# Replacements in a minibinder against a bacterial clan AA aspartic protease

Target protease: MILTGRIDEKNQLWVSMTVGGLHSKQTIEALIDTGFNGELLLPLQIAIPLGLQLAGAAPYRLADGSISQQMLFTANIGWGTTSRTATVNVVNSDTALIGGGLLHGYILLVDFQKKQLVIKEPGVDEPSPSQPPSKKSKSSTLKKKGGK

Starting minibinder, 93 residues: MLLEEVFGEEAREIMKKLEEHMEKYGDDDDWFSNFIILRAILKYIEKLIKKLAKGSKEEREQLREQIKDLVKNAKKMMELMEKFLEKLEEEEE

The two are predicted to dock like this:
């Protein structure tokens, strides 16, 4: 999978993706935020009309001893050639975020000089089925003893 | 009220407990966020119900399905938040 995003004039990293709920599917732009360790964070105005399925909540204890509970939702997402479920945090904000949880297992490439943003699978080492060699590969056909 | 008419009388008691918790712990980000999400869902349901009165036959059918699923989500969310409050009360006792 290779997904191309964009870098804006403020050097923010944007990726287009689809988010599907129970009744609707919407294409959104989401900001990559490696400091967010969840998978996907959606503003209320995007999440509620989609009708996301409530996944549940897990209580946890804060440092002051109080108990907190965070509601999580589930969405079907499409990004690049990938379709999967994702957990969703819903907040009162203006910007959707892609966090480290969704980026996990991918290579994030950012070139601020060329304004290039790419997310890809680490399957570069996976054998490509029967790719023909290019003409330049023919120039390096000396395979004997390490191809010279 | 819309709450009782759509969700039943028990929902009023659940929402009252949640509101009381919010008054005590309204600065807790997770509880505040959860309650805001629930209120936003309920408000959106009300908006869609108002659209039913003005919609075409096809629009009304789609709105009813959307409302039905939003109501299911809101009920489940109220149940989970109520269970969390019960767990807190048990730990304090």
């Amino acid at each position: 999978m290779i997904l191309t995003g964009r870098i804006d004039e403020k050097n923010q990293l944007w990726v287009s993706m689809t988010v599907g709920g129970l009744h609707s599917k919407q294409t959104i732009e989401a900001l990559i935020d490696t400091g967010f360790n969840g998978e996907l964070l959606l503003p209320l105005q995007i999440a509620i009309p989609l009708g996301l399925q409530l996944a549940g909540a897990a209580p946890y204890r804060l440092a002051d001893g109080s108990i907190s509970q965070q509601m999580l939702f589930t969405a079907n997402i499409g990004w690049g050639t990938t379709s999967r479920t994702a957990t969703v945090n819903v907040v009162n904000s203006d910007t959707a975020l892609i966090g480290g949880g969704l980026l996990h297992g991918y290579i994030l490439l950012v070139d601020f000089q060329k304004k290039q943003l790419v997310i890809k699978e680490p399957g570069v080492d996976e054998p490509s089925p029967s790719q023909p060699p290019s003409k330049k590969s023919k120039s390096s056909t000396l395979k004997k003893k390490g191809g010279k | 009220m819309l709450l009782e008419e759509v969700f039943g009388e028990e929902a009023r008691e659940i929402m009252k407990k949640l509101e009381e918790h919010m008054e005590k712990y309204g600065d807790d980000d997770d509880w505040f966020s959860n309650f805001i999400i629930l209120r936003a869902i309920l408000k959106y349901i009300e908006k869609l119900i108002k659209k039913l009165a003005k919609g075409s036959k096809e629009e009304r059918e789609q709105l009813r399905e959307q409302i039905k699923d939003l109501v299911k989500n809101a009920k489940k969310m109220m149940e989970l938040m109520e269970k969390f409050l019960e767990k807190l009360e048990e730990e304090e006792e």

The site centered on a nonpolar patch, where target L44, I48 and P49 in a helix adjoined L54, M71, F73 and V90 in strands. Target H23 and the polar strand residues S68, Q69 and Q70 flanked it. The binder met this surface with helices 3 and 4 and the loop before helix 3.

All structures and binding outcomes here were computed, not measured. Each variant was made from the working design, the best one up to that point.

## D69K/K76L/E91D

On binder helix 4, D69 touched target L22 and hydrogen-bonded to H23, K76 lay against target L54, and E91 formed a salt bridge with target R61. Engineered into the starting design, these replacements greatly loosened predicted binding. The variant had no reliable placement, so its contacts offered no explanation.

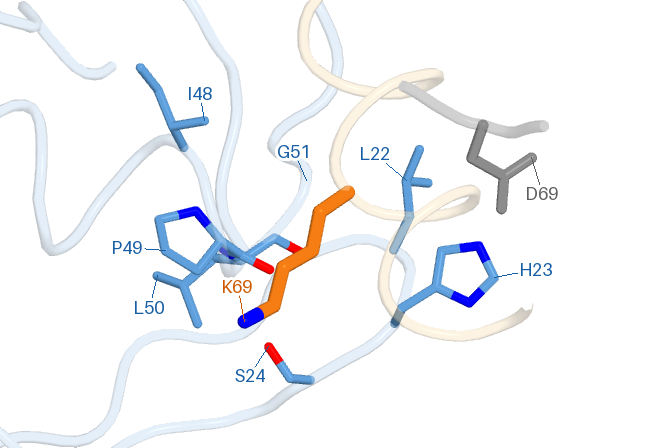
D69K on the earlier pose near target L22, H23 and P49, with the old side chain gray, the new one orange and target residues blue. Dashes in these pictures mark polar contacts in a single prediction; the text goes by what most predictions agree on, which may be fewer bonds.

## D30N/N73E/M81L

Binder loop residue D30 hydrogen-bonded to target Y60 and S68. On helix 4, N73 bonded to the backbone of target L52, and M81 touched target M71. The predicted effect was much weaker binding, and no dependable pose emerged. Glutamate cannot donate a hydrogen bond as asparagine can, which may have contributed.

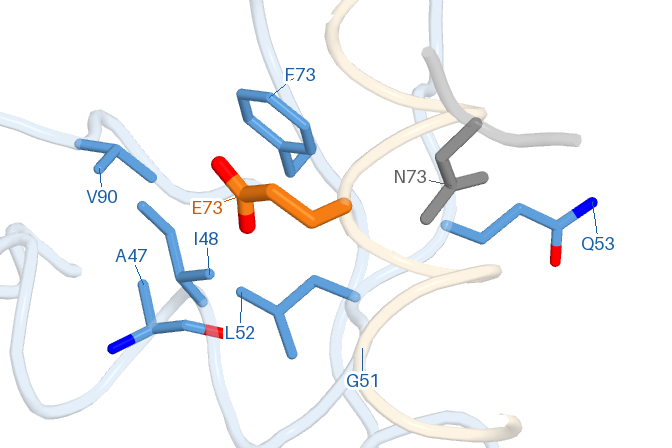
N73E on the earlier pose near target G51, L52 and Q53.

## I37Y/L70H/K76M

I37 on binder helix 3 sat among target L44, F73 and V90. Binder L70 grazed target I48, and K76 met target L54. The combination was predicted to be highly unfavorable, leaving the pose uncertain. Tyrosine may have been too bulky for the nonpolar pocket.

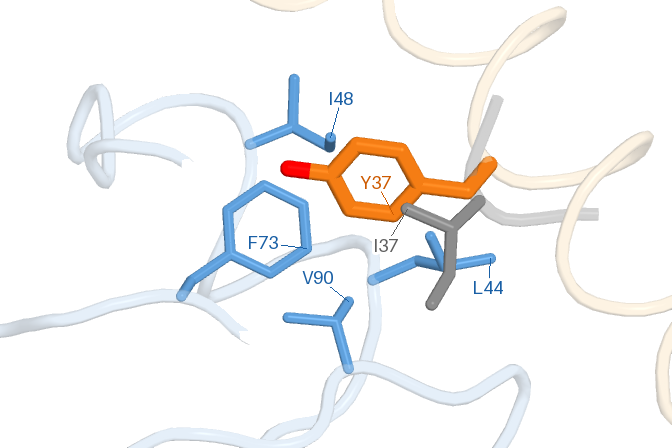
I37Y among target L44, I48, F73 and V90.

## D30L/I37F/Q66T

This variant changed binder D30, bonded to target Y60 and S68, the pocket residue I37, and Q66 on helix 4, bonded to the backbone of target P49. The computed outcome was a steep decline, without a trustworthy pose. Losing a polar loop side chain and crowding the pocket were both plausible causes.

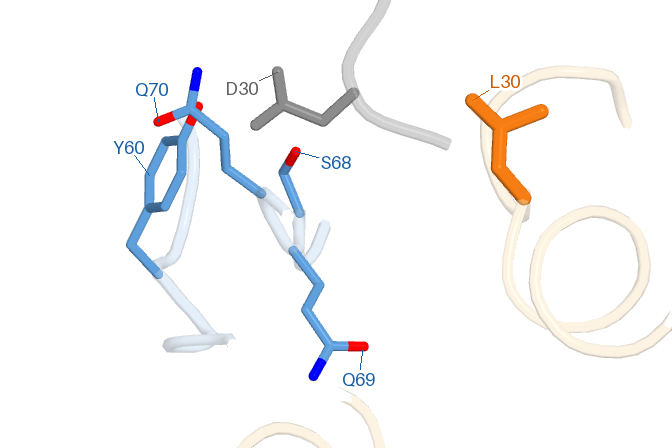
D30L on the earlier pose near target Y60, S68, Q69 and Q70.

## D30N/I37Y/F84Y

Binder D30 and I37 held the polar edge and the pocket, while F84 on helix 4 rested on target P59, I67 and Q69. The replacements severely compromised predicted affinity, and the variant could not be placed reliably. An aromatic ring at position 37 was again a suspect, though it was not tested alone.

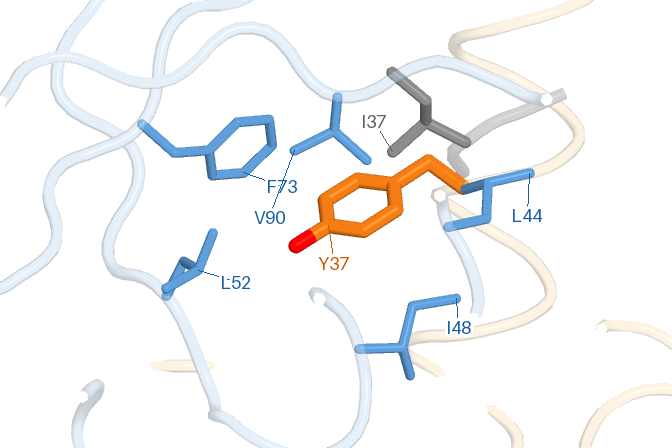
I37Y near target L44, I48, L52, F73 and V90.

## Y44F/M81L/E91K

Y44 on binder helix 3 covered target I48 and P49, M81 touched target M71, and E91 paired with target R61. Introducing these replacements lowered predicted affinity. Binder F44 and L81 kept the same partners, but K91 only brushed target I67, and L80 lost target G56. The charge reversal removed the salt bridge, a possible cause of the decline.

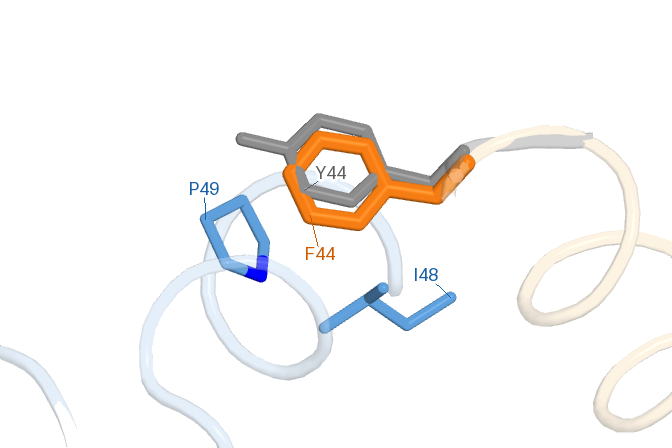
Y44F beside target I48 and P49.

## L88S

L88, near the end of binder helix 4, leaned on target I67. L88S was neutral for modelled binding. Serine made no lasting contact, and binder D30 slipped off target Q69, suggesting that both contacts were dispensable. The starting sequence remained the working design.

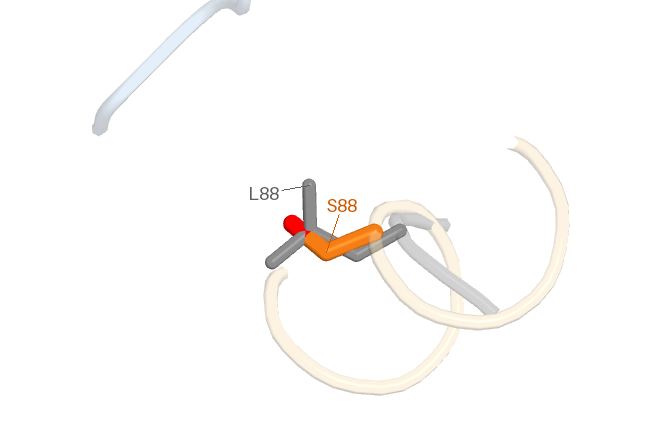
L88S with the old binder overlaid on the new pose and no target residue near enough to draw.

## W31L/N34D/Q66M

On binder helix 3, W31 grazed target Q69, while N34 bonded to the backbone of target Q69 and M71. Binder Q66 bonded to the backbone of target P49. Together the replacements tightened predicted binding, and this variant became the working design.

Binder L31 settled against target Q69, and M66 against target H23. D34 kept the backbone bond to target M71 and added contact with Q70. Better packing may have outweighed the lost hydrogen bonds, including one from binder D30 to target S68, but no single replacement could be credited.

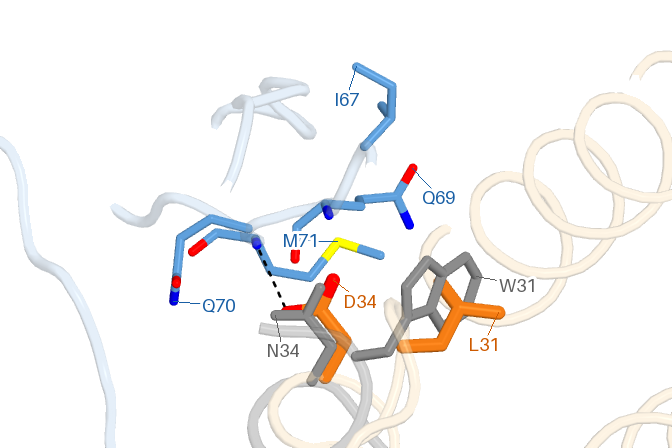
N34D and W31L beside target I67, Q69, Q70 and M71.

## D30N/I41R/L70D

Binder D30 now lay against target S68 and bonded to it through its own backbone. Binder I41 touched target I48, which L70 barely reached. The predicted effect was stronger binding, and all three replacements were carried forward.

N30 added a hydrogen bond to target S66, R41 bonded to the backbone of target L52, and D70 met target H23. Binder A40, M77 and L80 gained contacts with target I48, F73 and L54, respectively, while K76 left target L54. Polar groups at the rim may have helped seat the nonpolar center. D30N had also appeared in two variants predicted to bind much more weakly, so its companions evidently mattered.

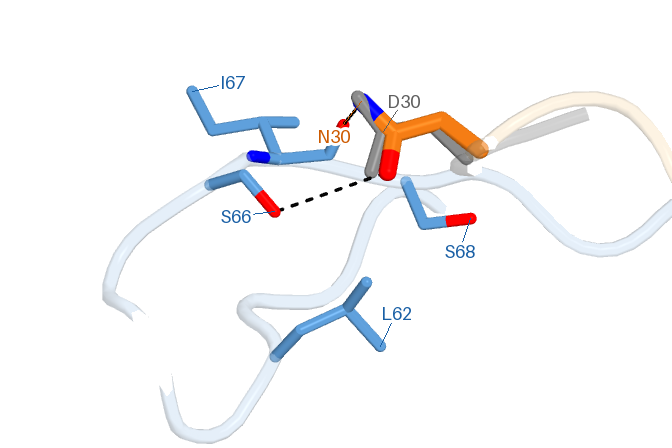
D30N near target L62, S66, I67 and S68.

## L31K/Y44F/D69P

Binder L31 now only brushed target Q69, Y44 covered target I48 and P49, and D69 touched target L22. The computed outcome of replacing them was little change, and the working design stayed.

The pose shifted: K31 bonded to the backbone of target Q69, F44 moved to target H23, and P69 still touched target L22. Binder S33 and I36 gained packing around target L44, perhaps offsetting the contacts that N30 lost with target S68 and D34 with target Q70.

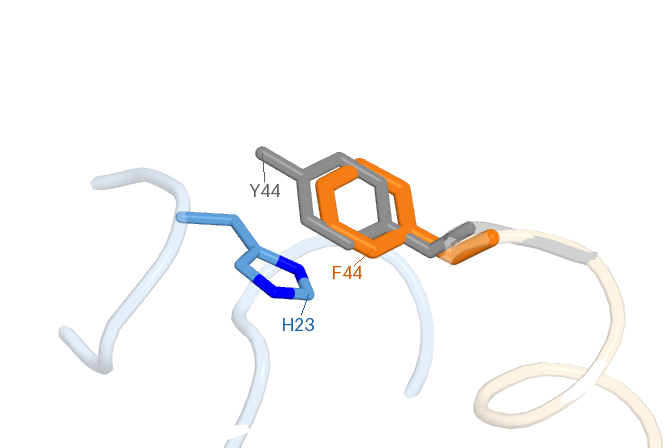
Y44F near target H23, with the old binder overlaid on the new pose.

## K87E

K87 on binder helix 4 had no persistent target contact. K87E left predicted affinity about the same and was not kept. Glutamate only skimmed target Q69, so charge here probably mattered little.

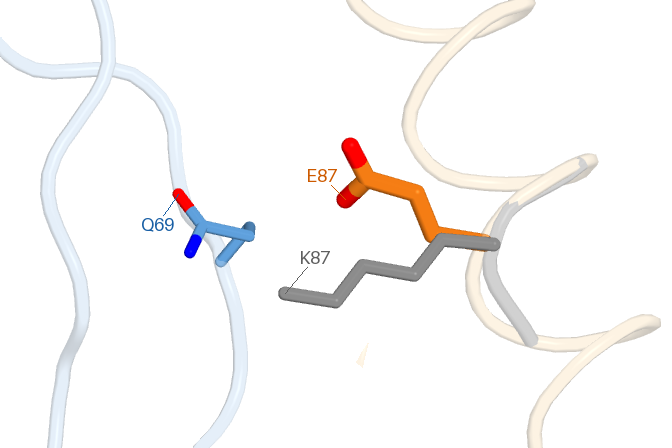
K87E near target Q69, with the old binder overlaid on the new pose.

## N73Q

Binder N73 now lay against target Q53 and bonded to the backbone of target L54. Introducing N73Q raised predicted affinity, and it joined the working design. Glutamine kept the same partners, so the contacts did not explain the gain. Its extra methylene may have eased the hydrogen-bond geometry.

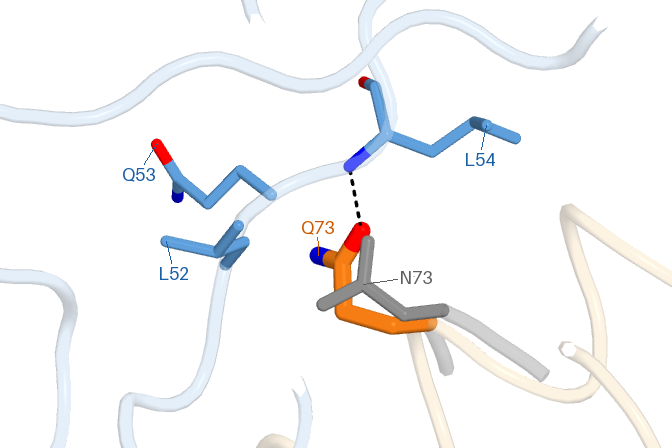
N73Q beside target L52, Q53 and L54.

## D34N/L80I/F84V

Binder D34 touched target Q69, Q70 and M71, bonding to Q69 and the M71 backbone. On helix 4, L80 covered target L54, A57 and M71, and F84 met target S68 and Q69. The set was strongly unfavorable for predicted binding and was dropped.

N34 lost the bond to target M71 and the contact with Q70, V84 reached only target Q69, and I80 kept its partners. Binder N30 gained target Y60 but lost its bonds to target I67 and S68. A looser hold along this strand was the likely cost.

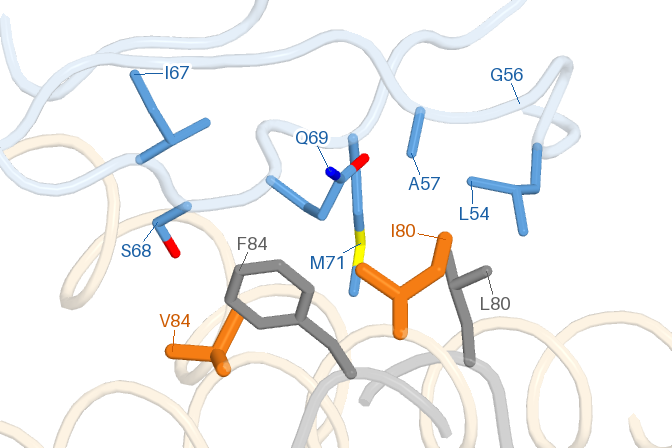
L80I and F84V near target L54, A57, S68, Q69 and M71.

## D70N/K76I/L80I

Binder D70 hydrogen-bonded to target H23, K76 grazed target L54, and L80 spanned target L54, A57 and M71. Built into the working design, the replacements sharply loosened modelled binding and were not kept.

N70 scarcely reached target H23. I76 gained packing on target L54, but I80 retained only target M71, and binder M77 lost target L54 and F73. Both the missing bond and the thinner central packing could have contributed.

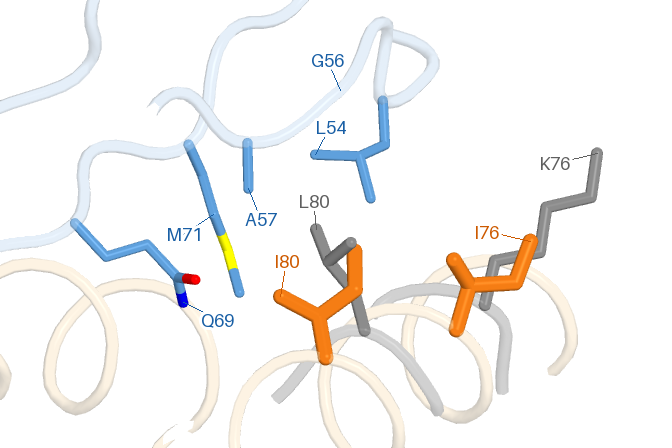
L80I and K76I near target L54, A57 and M71.

## I37L/M77Y/F84Y

Binder I37 filled its pocket, M77 lay across target L54, M71 and F73, and F84 touched target S68 and Q69. The computed effect was far weaker binding, with no credible pose. The nonpolar center may have tolerated changes of shape poorly, though the three effects could not be separated.

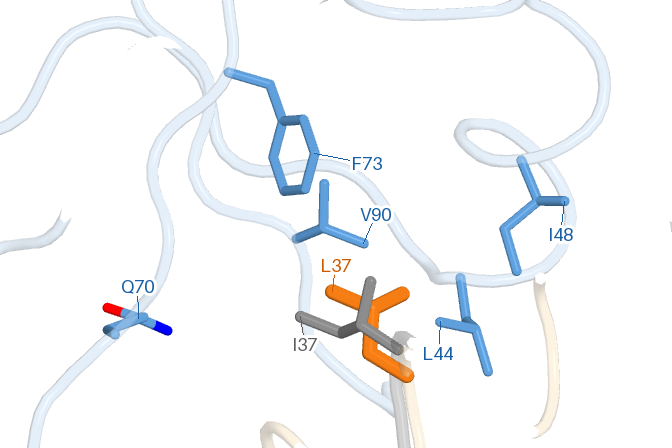
I37L near target L44, I48, F73 and V90.

## D30N/W31L/N34D/I41R/Q66M/L70D/N73Q

The best design overall carried these seven replacements and was predicted to bind far better than the start.

Final sequence: MLLEEVFGEEAREIMKKLEEHMEKYGDDDNLFSDFIILRARLKYIEKLIKKLAKGSKEEREQLREMIKDDVKQAKKMMELMEKFLEKLEEEEE

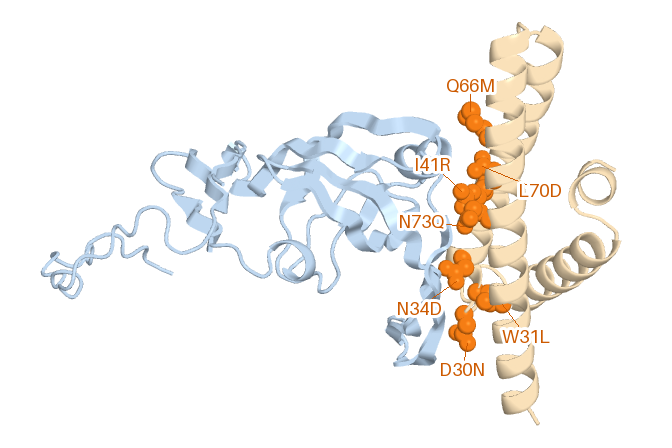
The final complex, with the target pale blue, the binder pale orange and side chains that differ from the start as orange spheres.

The predictions favored a nonpolar center on the binder: I37 among target L44, F73 and V90, A40 and Y44 over target I48, and M77, L80 and M81 around target M71. Beside it they favored hydrogen bonds to the target backbone from binder N30, D34, R41 and Q73, although only the gain from Q73 was isolated. Binder M66, D69 and D70 surrounded target H23, while the nonpolar L31 and F84 rested on target Q69.

Single replacements at binder positions 87 and 88 made little predicted difference. The predictions disfavored every variant that replaced I37, M81, F84, K76 or E91, or that included L80I, N73E or M77Y. Each came with other replacements, so these were cautions rather than separately established effects, and the most repeated was to avoid enlarging or reshaping I37.